# Reading a minibinder interface on TsaE

The target is TsaE from Bacteroidota, a protein involved in making the tRNA modification threonylcarbamoyladenosine. The site is a mostly helical surface where hydrophobic side chains lie among acidic ones.

Target sequence: MKIIPIASLRDIDQAAESFLEAMGEARVIAFSGEMGAGKTTFIQAICRKMGVTAEVNSPTFSLVNQYFTPEGHSIFHFDLYRIEDPAELFDMGYEEYFFSGEYCFIEWPEKASHLIPDEALRVEIVVAENESREIQFQPTVSTKN

Starting minibinder, 63 residues: PSDFYSREEARRLFENYRFAVAILREYRGEEAVRRYRRRFRDAFRRGLSLEEIQRDFVRFLRQ

Structure prediction before any mutation:
């Protein structure tokens, strides 16, 4: 279990940098947490640290938004909150995103848990009593060994 | 929901689906892929077995 604390919003950029280092070669990241836990806010910080200059927001009417890093890598940002049936993801061609080799940041992955790749990094954002957050995840086999 | 499938059954089903789509994309093109996605979606909603879905893919290829 890896834990990255976020004591306040002023710490979020450092936490995002620490997360990027810890995630290593992971590309599909499934972000769980209660409503208001800060999933979108943390994804925004991650994207900033990756050099994204475009505005990062959760999708409002589609299931996915796309951003680009300065190096030309795609980041696909999913928000599954509003899906009623996991089968909806087949129509959009989810496999072309989750298995593309590009970054996929997925909010509300439990709405389509069967479709999340086994190799996805599963992340929980936990809210503490003092409004601070913790980013909790189990790293896969680390490339640092 | 996948009330019809265990986690392991669903995994095998989706692996098969991805294989089928890769074949279709290479040999038939994007229109065939779009048609098959809808066909698979409907089969998934009905709870068809992996064997039934595989037979259906063979029928789809023969069109």
């Amino acid at each position: 279990m890896k834990i990255i604390p976020i004591a306040s919003l002023r710490d979020i950029d450092q936490a995002a940098e620490s997360f990027l280092e810890a995630m290593g070669e992971a590309r599909v990241i499934a972000f769980s947490g209660e409503m208001g836990a800060g999933k979108t806010t943390f994804i925004q910080a991650i994207c900033r640290k990756m050099g994204v200059t475009a505005e990062v927001n959760s999708p409002t009417f589609s299931l996915v938004n796309q951003y680009f890093t300065p190096e030309g890598h795609s980041i696909f940002h999913f928000d599954l909150y509003r899906i009623e049936d996991p089968a909806e993801l087949f129509d959009m061609g989810y496999e072309e995103y989750f298995f593309s080799g590009e970054y996929c940041f997925i909010e509300w992955p439990e709405k389509a848990s069967h479709l999340i790749p086994d190799e996805a990094l599963r992340v929980e954002i936990v809210v503490a009593e003092n409004e601070s957050r913790e980013i909790q995840f189990q790293p896969t086999v680390s490339t640092k060994n | 929901p996948s009330d019809f499938y265990s986690r392991e059954e669903a995994r095998r089903l989706f692996e098969n689906y991805r294989f089928a789509v890769a074949i279709l994309r290479e040999y038939r093109g994007e229109e065939a892929v779009r048609r098959y996605r809808r066909r698979f979606r409907d089969a998934f909603r009905r709870g068809l077995s992996l064997e039934e879905i595989q037979r259906d893919f063979v029928r789809f290829l023969r069109q």

All structures and binding effects here are computed, and would need experiments to confirm them.

Binder helix 1 runs past target H114, F90 and E95, while helix 2 faces the target from D85 to E96. Mutations are always in the binder, and residues numbered above 63 always belong to the target. Each mutant is built on and compared with the baseline, meaning the best design so far.

## The helices facing target F90

F14->V is predicted to improve affinity over the starting design. In helix 1, the phenylalanine lies against target F90, H114 and L115, whereas valine touches F99. Binder R45 also gains packing against D85, and Y17 loses it against Y94. A smaller side chain may let the helices settle more comfortably on this surface. V14 is carried forward.

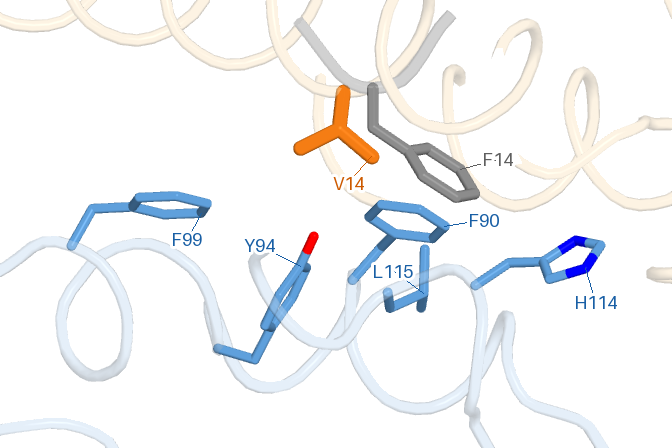
F14->V near target F90, Y94, F99, H114 and L115, with the old side chain in gray, the new one in orange and target residues in blue. Dashes in these pictures mark polar contacts in a single prediction; the text goes by what most predictions agree on, which may be fewer bonds.

What R11->K/F44->Y/I53->V does to predicted binding is strengthen it. K11 in helix 1 forms a salt bridge with target D118, which the baseline's arginine only grazes. Y44 in helix 2 keeps contact with F90 and L115 but leaves A87, and position 53 in helix 3 has no lasting contact. The salt bridge is a plausible contributor, though no mutation is isolated. All three join the baseline.

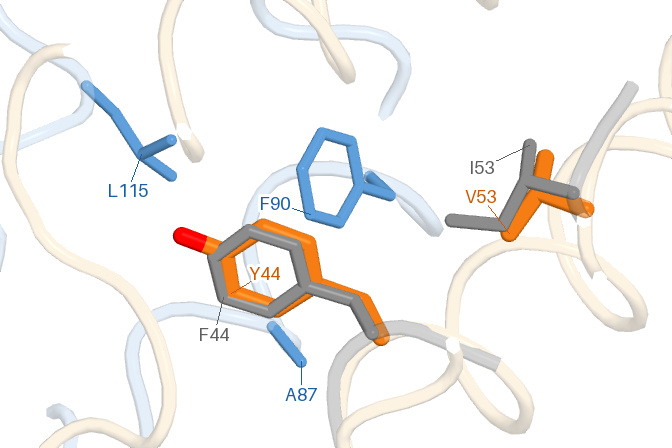
F44->Y and I53->V, with target A87, F90 and L115.

The modelled interface of K11->E/Y17->F/E26->R is likely on a par with the baseline's. Among these helix 1 changes, E11 puts a negative charge beside target D118, F17 keeps its packing but loses the hydrogen bond to E95, and position 26 stays out of contact. Binder R37 gains a hydrogen bond to the F90 backbone, which might offset the losses. The baseline stays.

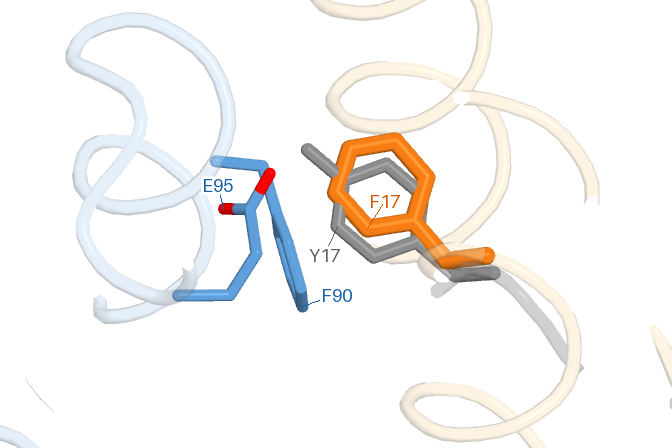
Y17->F beside target F90 and E95.

## The N-terminal loop and the central patch

If D3->Q/Y5->Q/S6->H is made, binding is expected to be poorer. The original loop hydrogen-bonds to target H114 through the Y5 backbone, with D3 and S6 brushing the same histidine. None of the replacements holds a contact, and binder R7 loses both H114 and its salt bridge to D118. The loop may help position the start of helix 1, and its original sequence stays.

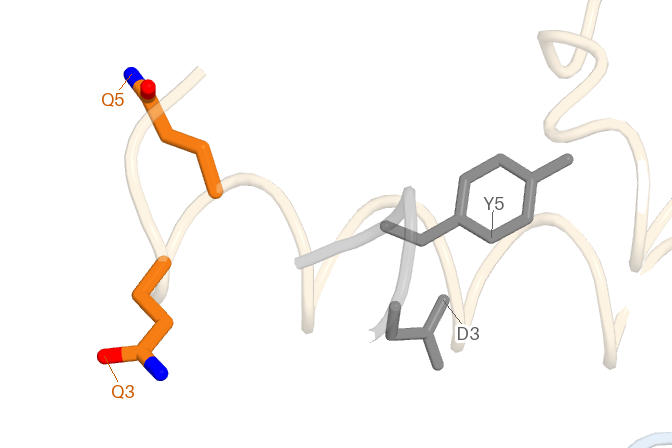
Y5->Q and D3->Q, with the old binder laid onto the new pose and no target residue near enough to draw.

It would seem that Y17->L leaves predicted affinity higher. Leucine still rests against target F90 and E95, without the hydrogen bond to E95. New packing appears from binder V14 to Y94, R37 to E96 and R41 to F90. A compact hydrophobic residue apparently lets its neighbours fit better, which can outweigh a hydrogen bond. L17 is carried forward.

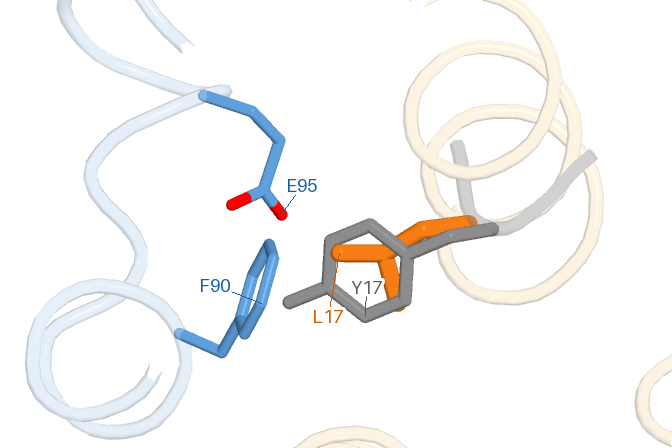
Y17->L beside target F90 and E95.

Y44->G gives a much worse predicted binder. The tyrosine ring lies on target F90, and with glycine the binder cannot be placed reliably. Glycine both removes that packing and tends to destabilize helices, so either effect could be responsible. Y44 stays.

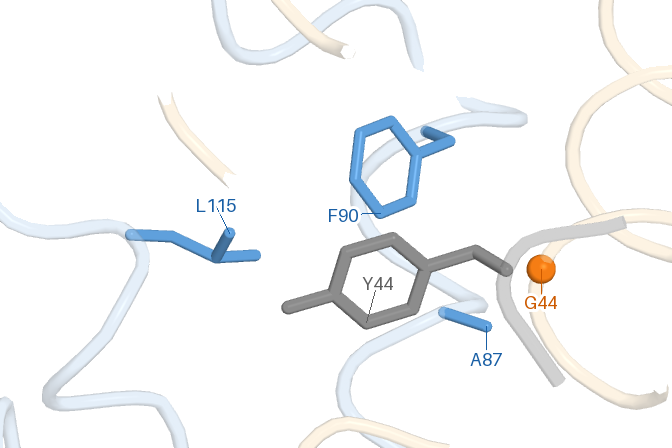
Y44->G with target A87, F90 and L115.

For P1->N, computed affinity shows no real departure from the baseline. The terminal proline has no persistent contact and asparagine only skims target P86, so there seems little to gain or lose. It is not adopted.

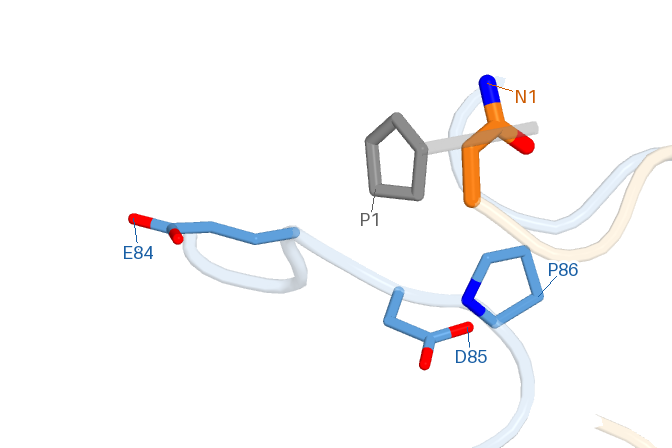
P1->N near target E84, D85 and P86.

What P1->H/A10->Y/R38->K does to modelled binding is weaken it greatly. Position 1 remains out of contact, and position 38 in helix 2 still just reaches target D91. Y10 in helix 1 sits on H114 as alanine does, but binder Y5 and R7 lose their H114 contacts and V14 comes off F90. Crowding by the larger ring is a reasonable guess, though it is not tested alone. The set is dropped.

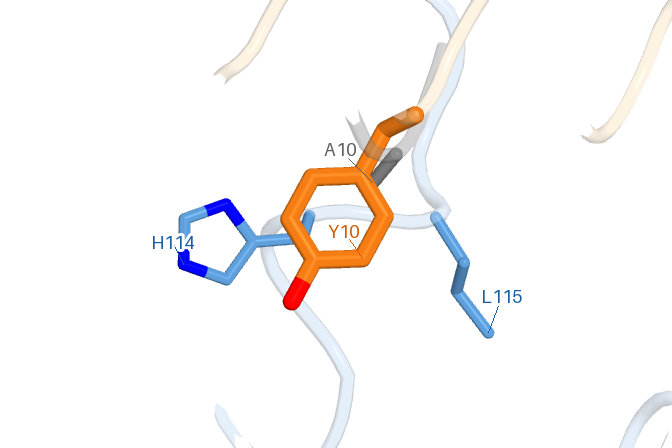
A10->Y beside target H114 and L115.

## The acidic rim and the H114 edge

With R18->L, the predicted interface is likely worse than the baseline's. Both side chains reach from helix 1 to target E95 and F99, but binder R41 loses its contact with F90. Arginine probably suits this mixed surface because it offers an aliphatic stem for the ring and a positive charge near the glutamate. R18 stays.

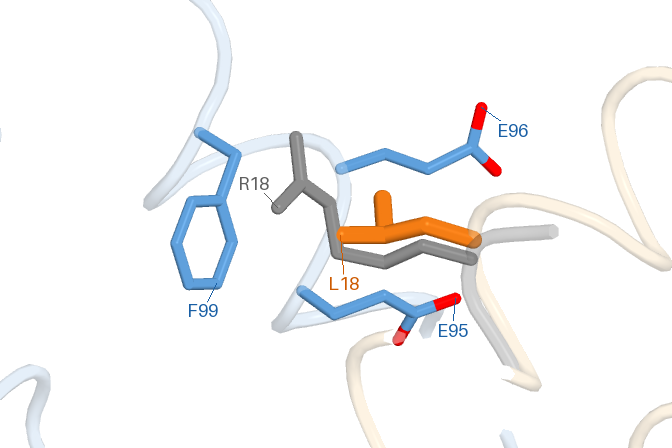
R18->L with target E95, E96 and F99.

If R37->F/R38->K/R45->L is made, predicted binding is far poorer. In helix 2, R37 forms salt bridges with target E95 and E96, hydrogen-bonds to the F90 backbone and lies across G93. R45 pairs with D85, while R38 hardly meets D91. The mutant has no dependable bound arrangement, plausibly because hydrophobic side chains leave those carboxylates without partners. It is discarded.

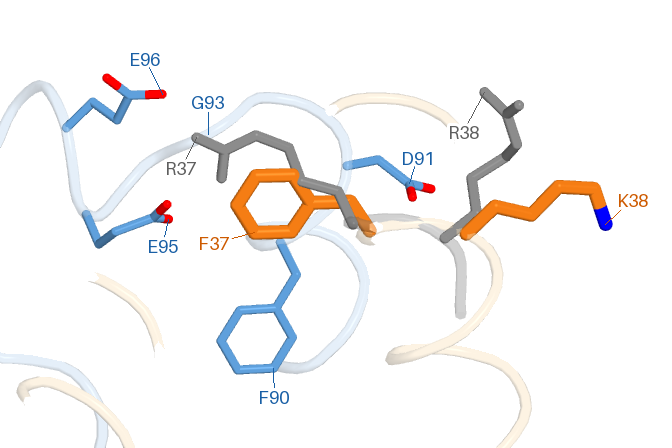
R37->F and R38->K laid onto the earlier design's pose, with target F90, D91, G93, E95 and E96.

Y5->F would seem to leave computed affinity lower. This loop position keeps its backbone hydrogen bond to target H114, so the contacts do not explain the decline. Y5 stays.

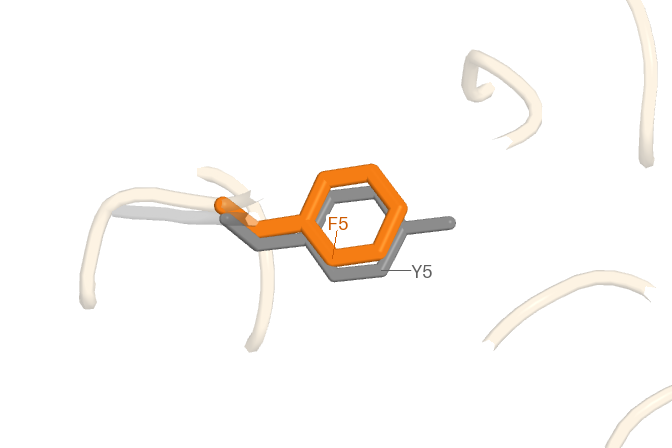
Y5->F, with no target residue close enough to draw.

D3->A/R18->K/R38->L makes a worse binder in the prediction. A3 loses the hydrogen bond that D3 now makes to target H114, while K18 and L38 keep their predecessors' contacts. Binder Y5 and R7 also let go of H114, and V14 of F90. A loosened loop could explain this, but the other two mutations may contribute. None is kept.

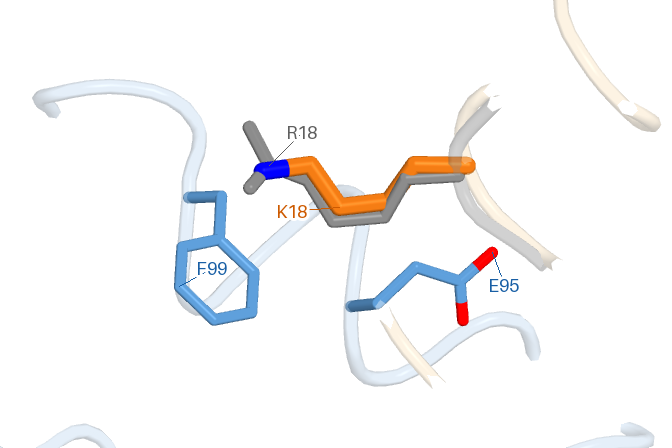
R18->K beside target E95 and F99.

## Helix 2 across target F90 and D91

Expected affinity for V14->A/R37->L/Y44->F falls steeply from the baseline. The mutations trim a side chain touching target F90 and Y94, remove the charge bridging E95 and E96, and take the hydroxyl off a ring on F90. No convincing complex emerges. Since the starting design tolerates F44, suspicion falls more on the other two. The baseline stands.

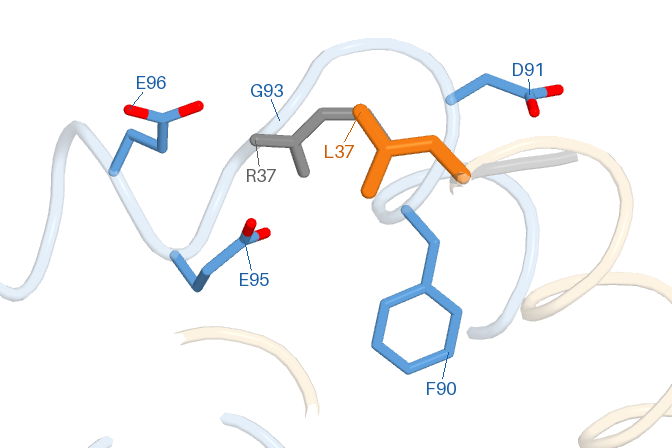
R37->L laid onto the earlier design's pose, with target F90, D91, G93, E95 and E96.

What R41->K does to predicted binding is leave it about as is. Lysine reproduces the packing against target A87, F90 and D91, along with the salt bridge to D91. Either long, positive side chain appears to serve, and the baseline keeps R41.

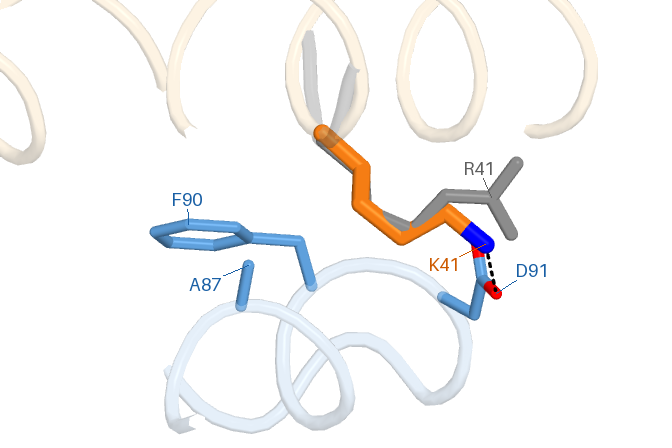
R41->K with target A87, F90 and D91.

The computed interface for F40->K is likely far worse than the baseline's. Lysine still touches target F90 and even adds a salt bridge to E95. However, the binder shifts, with Y5 and R7 losing H114 and R7 losing the S113 backbone. The phenylalanine probably helps seat the whole binder, a role that one new charge pair cannot replace. F40 stays.

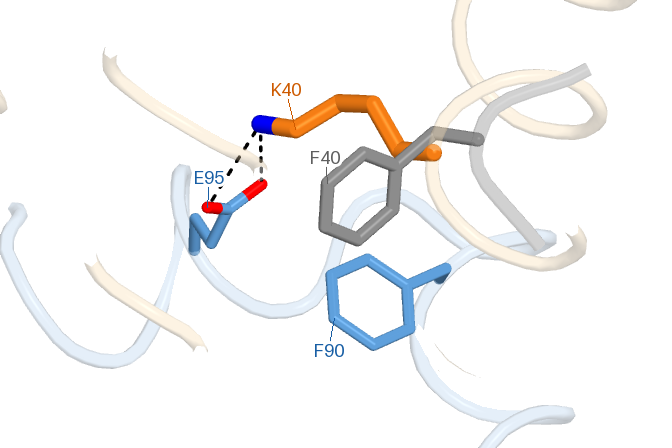
F40->K beside target F90 and E95.

## From target D118 to the E95 and E96 pair

If P1->Y/K11->H/V21->N is made, binding is expected to be much poorer. Y1 meets target E84, and N21 in helix 1 turns a glancing contact into a hydrogen bond with E95. H11 exchanges the D118 salt bridge for hydrogen bonds to the H114 and I116 backbones, and binder R37 loses packing against E96. The new polar contacts may not repay the cost of shedding water, though the cause is not isolated. The set is rejected.

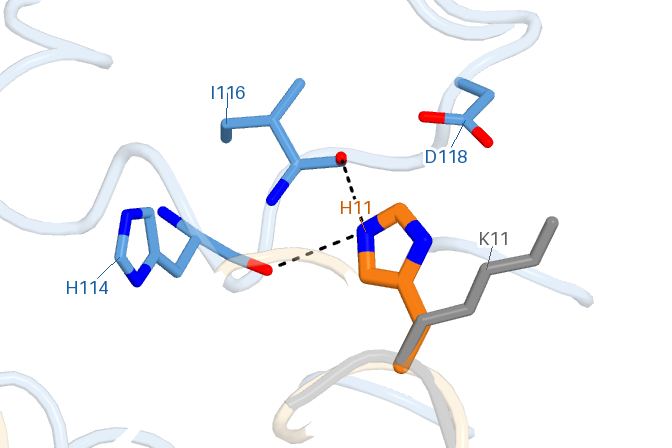
K11->H with target H114, I116 and D118.

It would seem that Y5->H/R18->L/Y44->F leaves predicted affinity far lower. H5 loses the backbone hydrogen bond to target H114, while L18 retains E95 and F99, and F44 touches F90 and L115. Binder R7, R37 and R41 each lose some packing. R18->L is unfavorable alone, and the larger drop suggests the other changes add to it. None is retained.

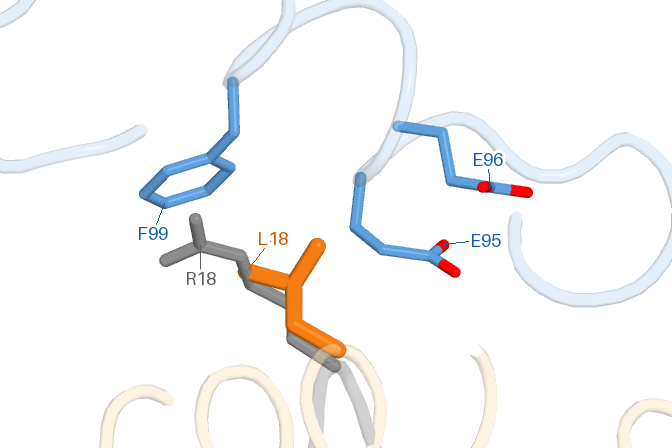
R18->L near target E95, E96 and F99.

R7->P/A10->R/R37->Y gives a far worse modelled binder. In the baseline, R7 in helix 1 bonds to the target S113 and I116 backbones, pairs with D118 and joins A10 against H114, while R37 holds E95 and E96. The mutant finds no reliable placement. Proline and tyrosine cannot make those salt bridges, and R10 may crowd H114, so all three are suspects. The baseline is unchanged.

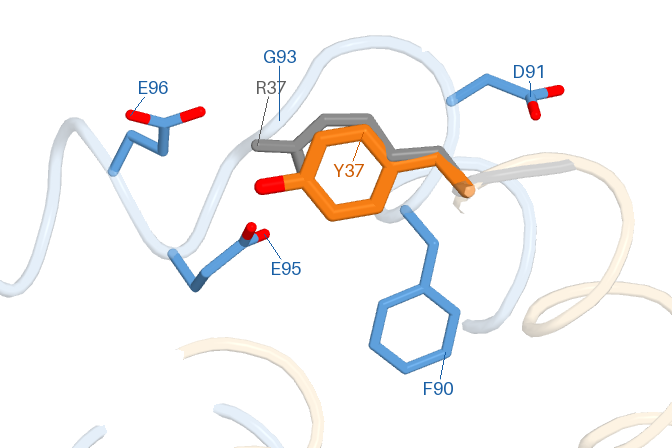
R37->Y laid onto the earlier design's pose, with target F90, D91, G93, E95 and E96.

## The whole interface

The best design carries R11->K/F14->V/Y17->L/F44->Y/I53->V. It is predicted to bind far better than the start, with a confidently modelled interface.

Final sequence: PSDFYSREEAKRLVENLRFAVAILREYRGEEAVRRYRRRFRDAYRRGLSLEEVQRDFVRFLRQ

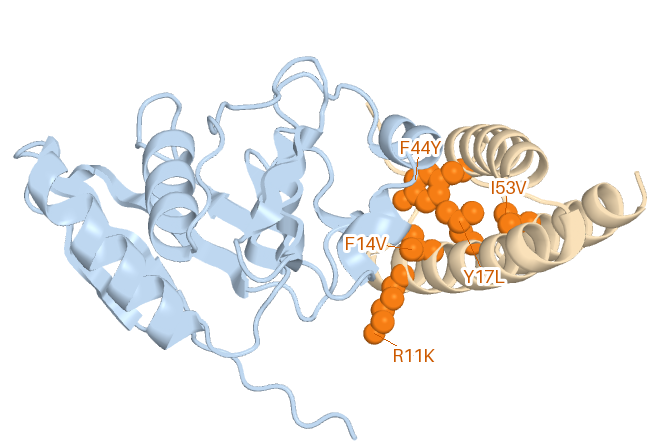
The final complex, with the target in pale blue, the binder in pale orange and side chains that differ from the start as orange spheres.

The predictions favor a hydrophobic cluster around target F90, with compact aliphatic residues at binder positions 14 and 17 and aromatic rings at 40 and 44. Around it they favor long, positive side chains: R18, R25 and R37 toward target E95 and E96, arginine or lysine at 41 for D91, R45 for D85, and R7 and K11 for D118. Of these charged positions, only 18 and 41 are tested alone, and one mutant tolerates a charge reversal at 11.

At target H114, the predictions favor the original binder loop with D3 and Y5, alongside a small residue at 10. They argue against glycine at 44, lysine at 40, leucine at 18, phenylalanine at 5, and combinations that remove the charge from 37 or pull the loop away from H114.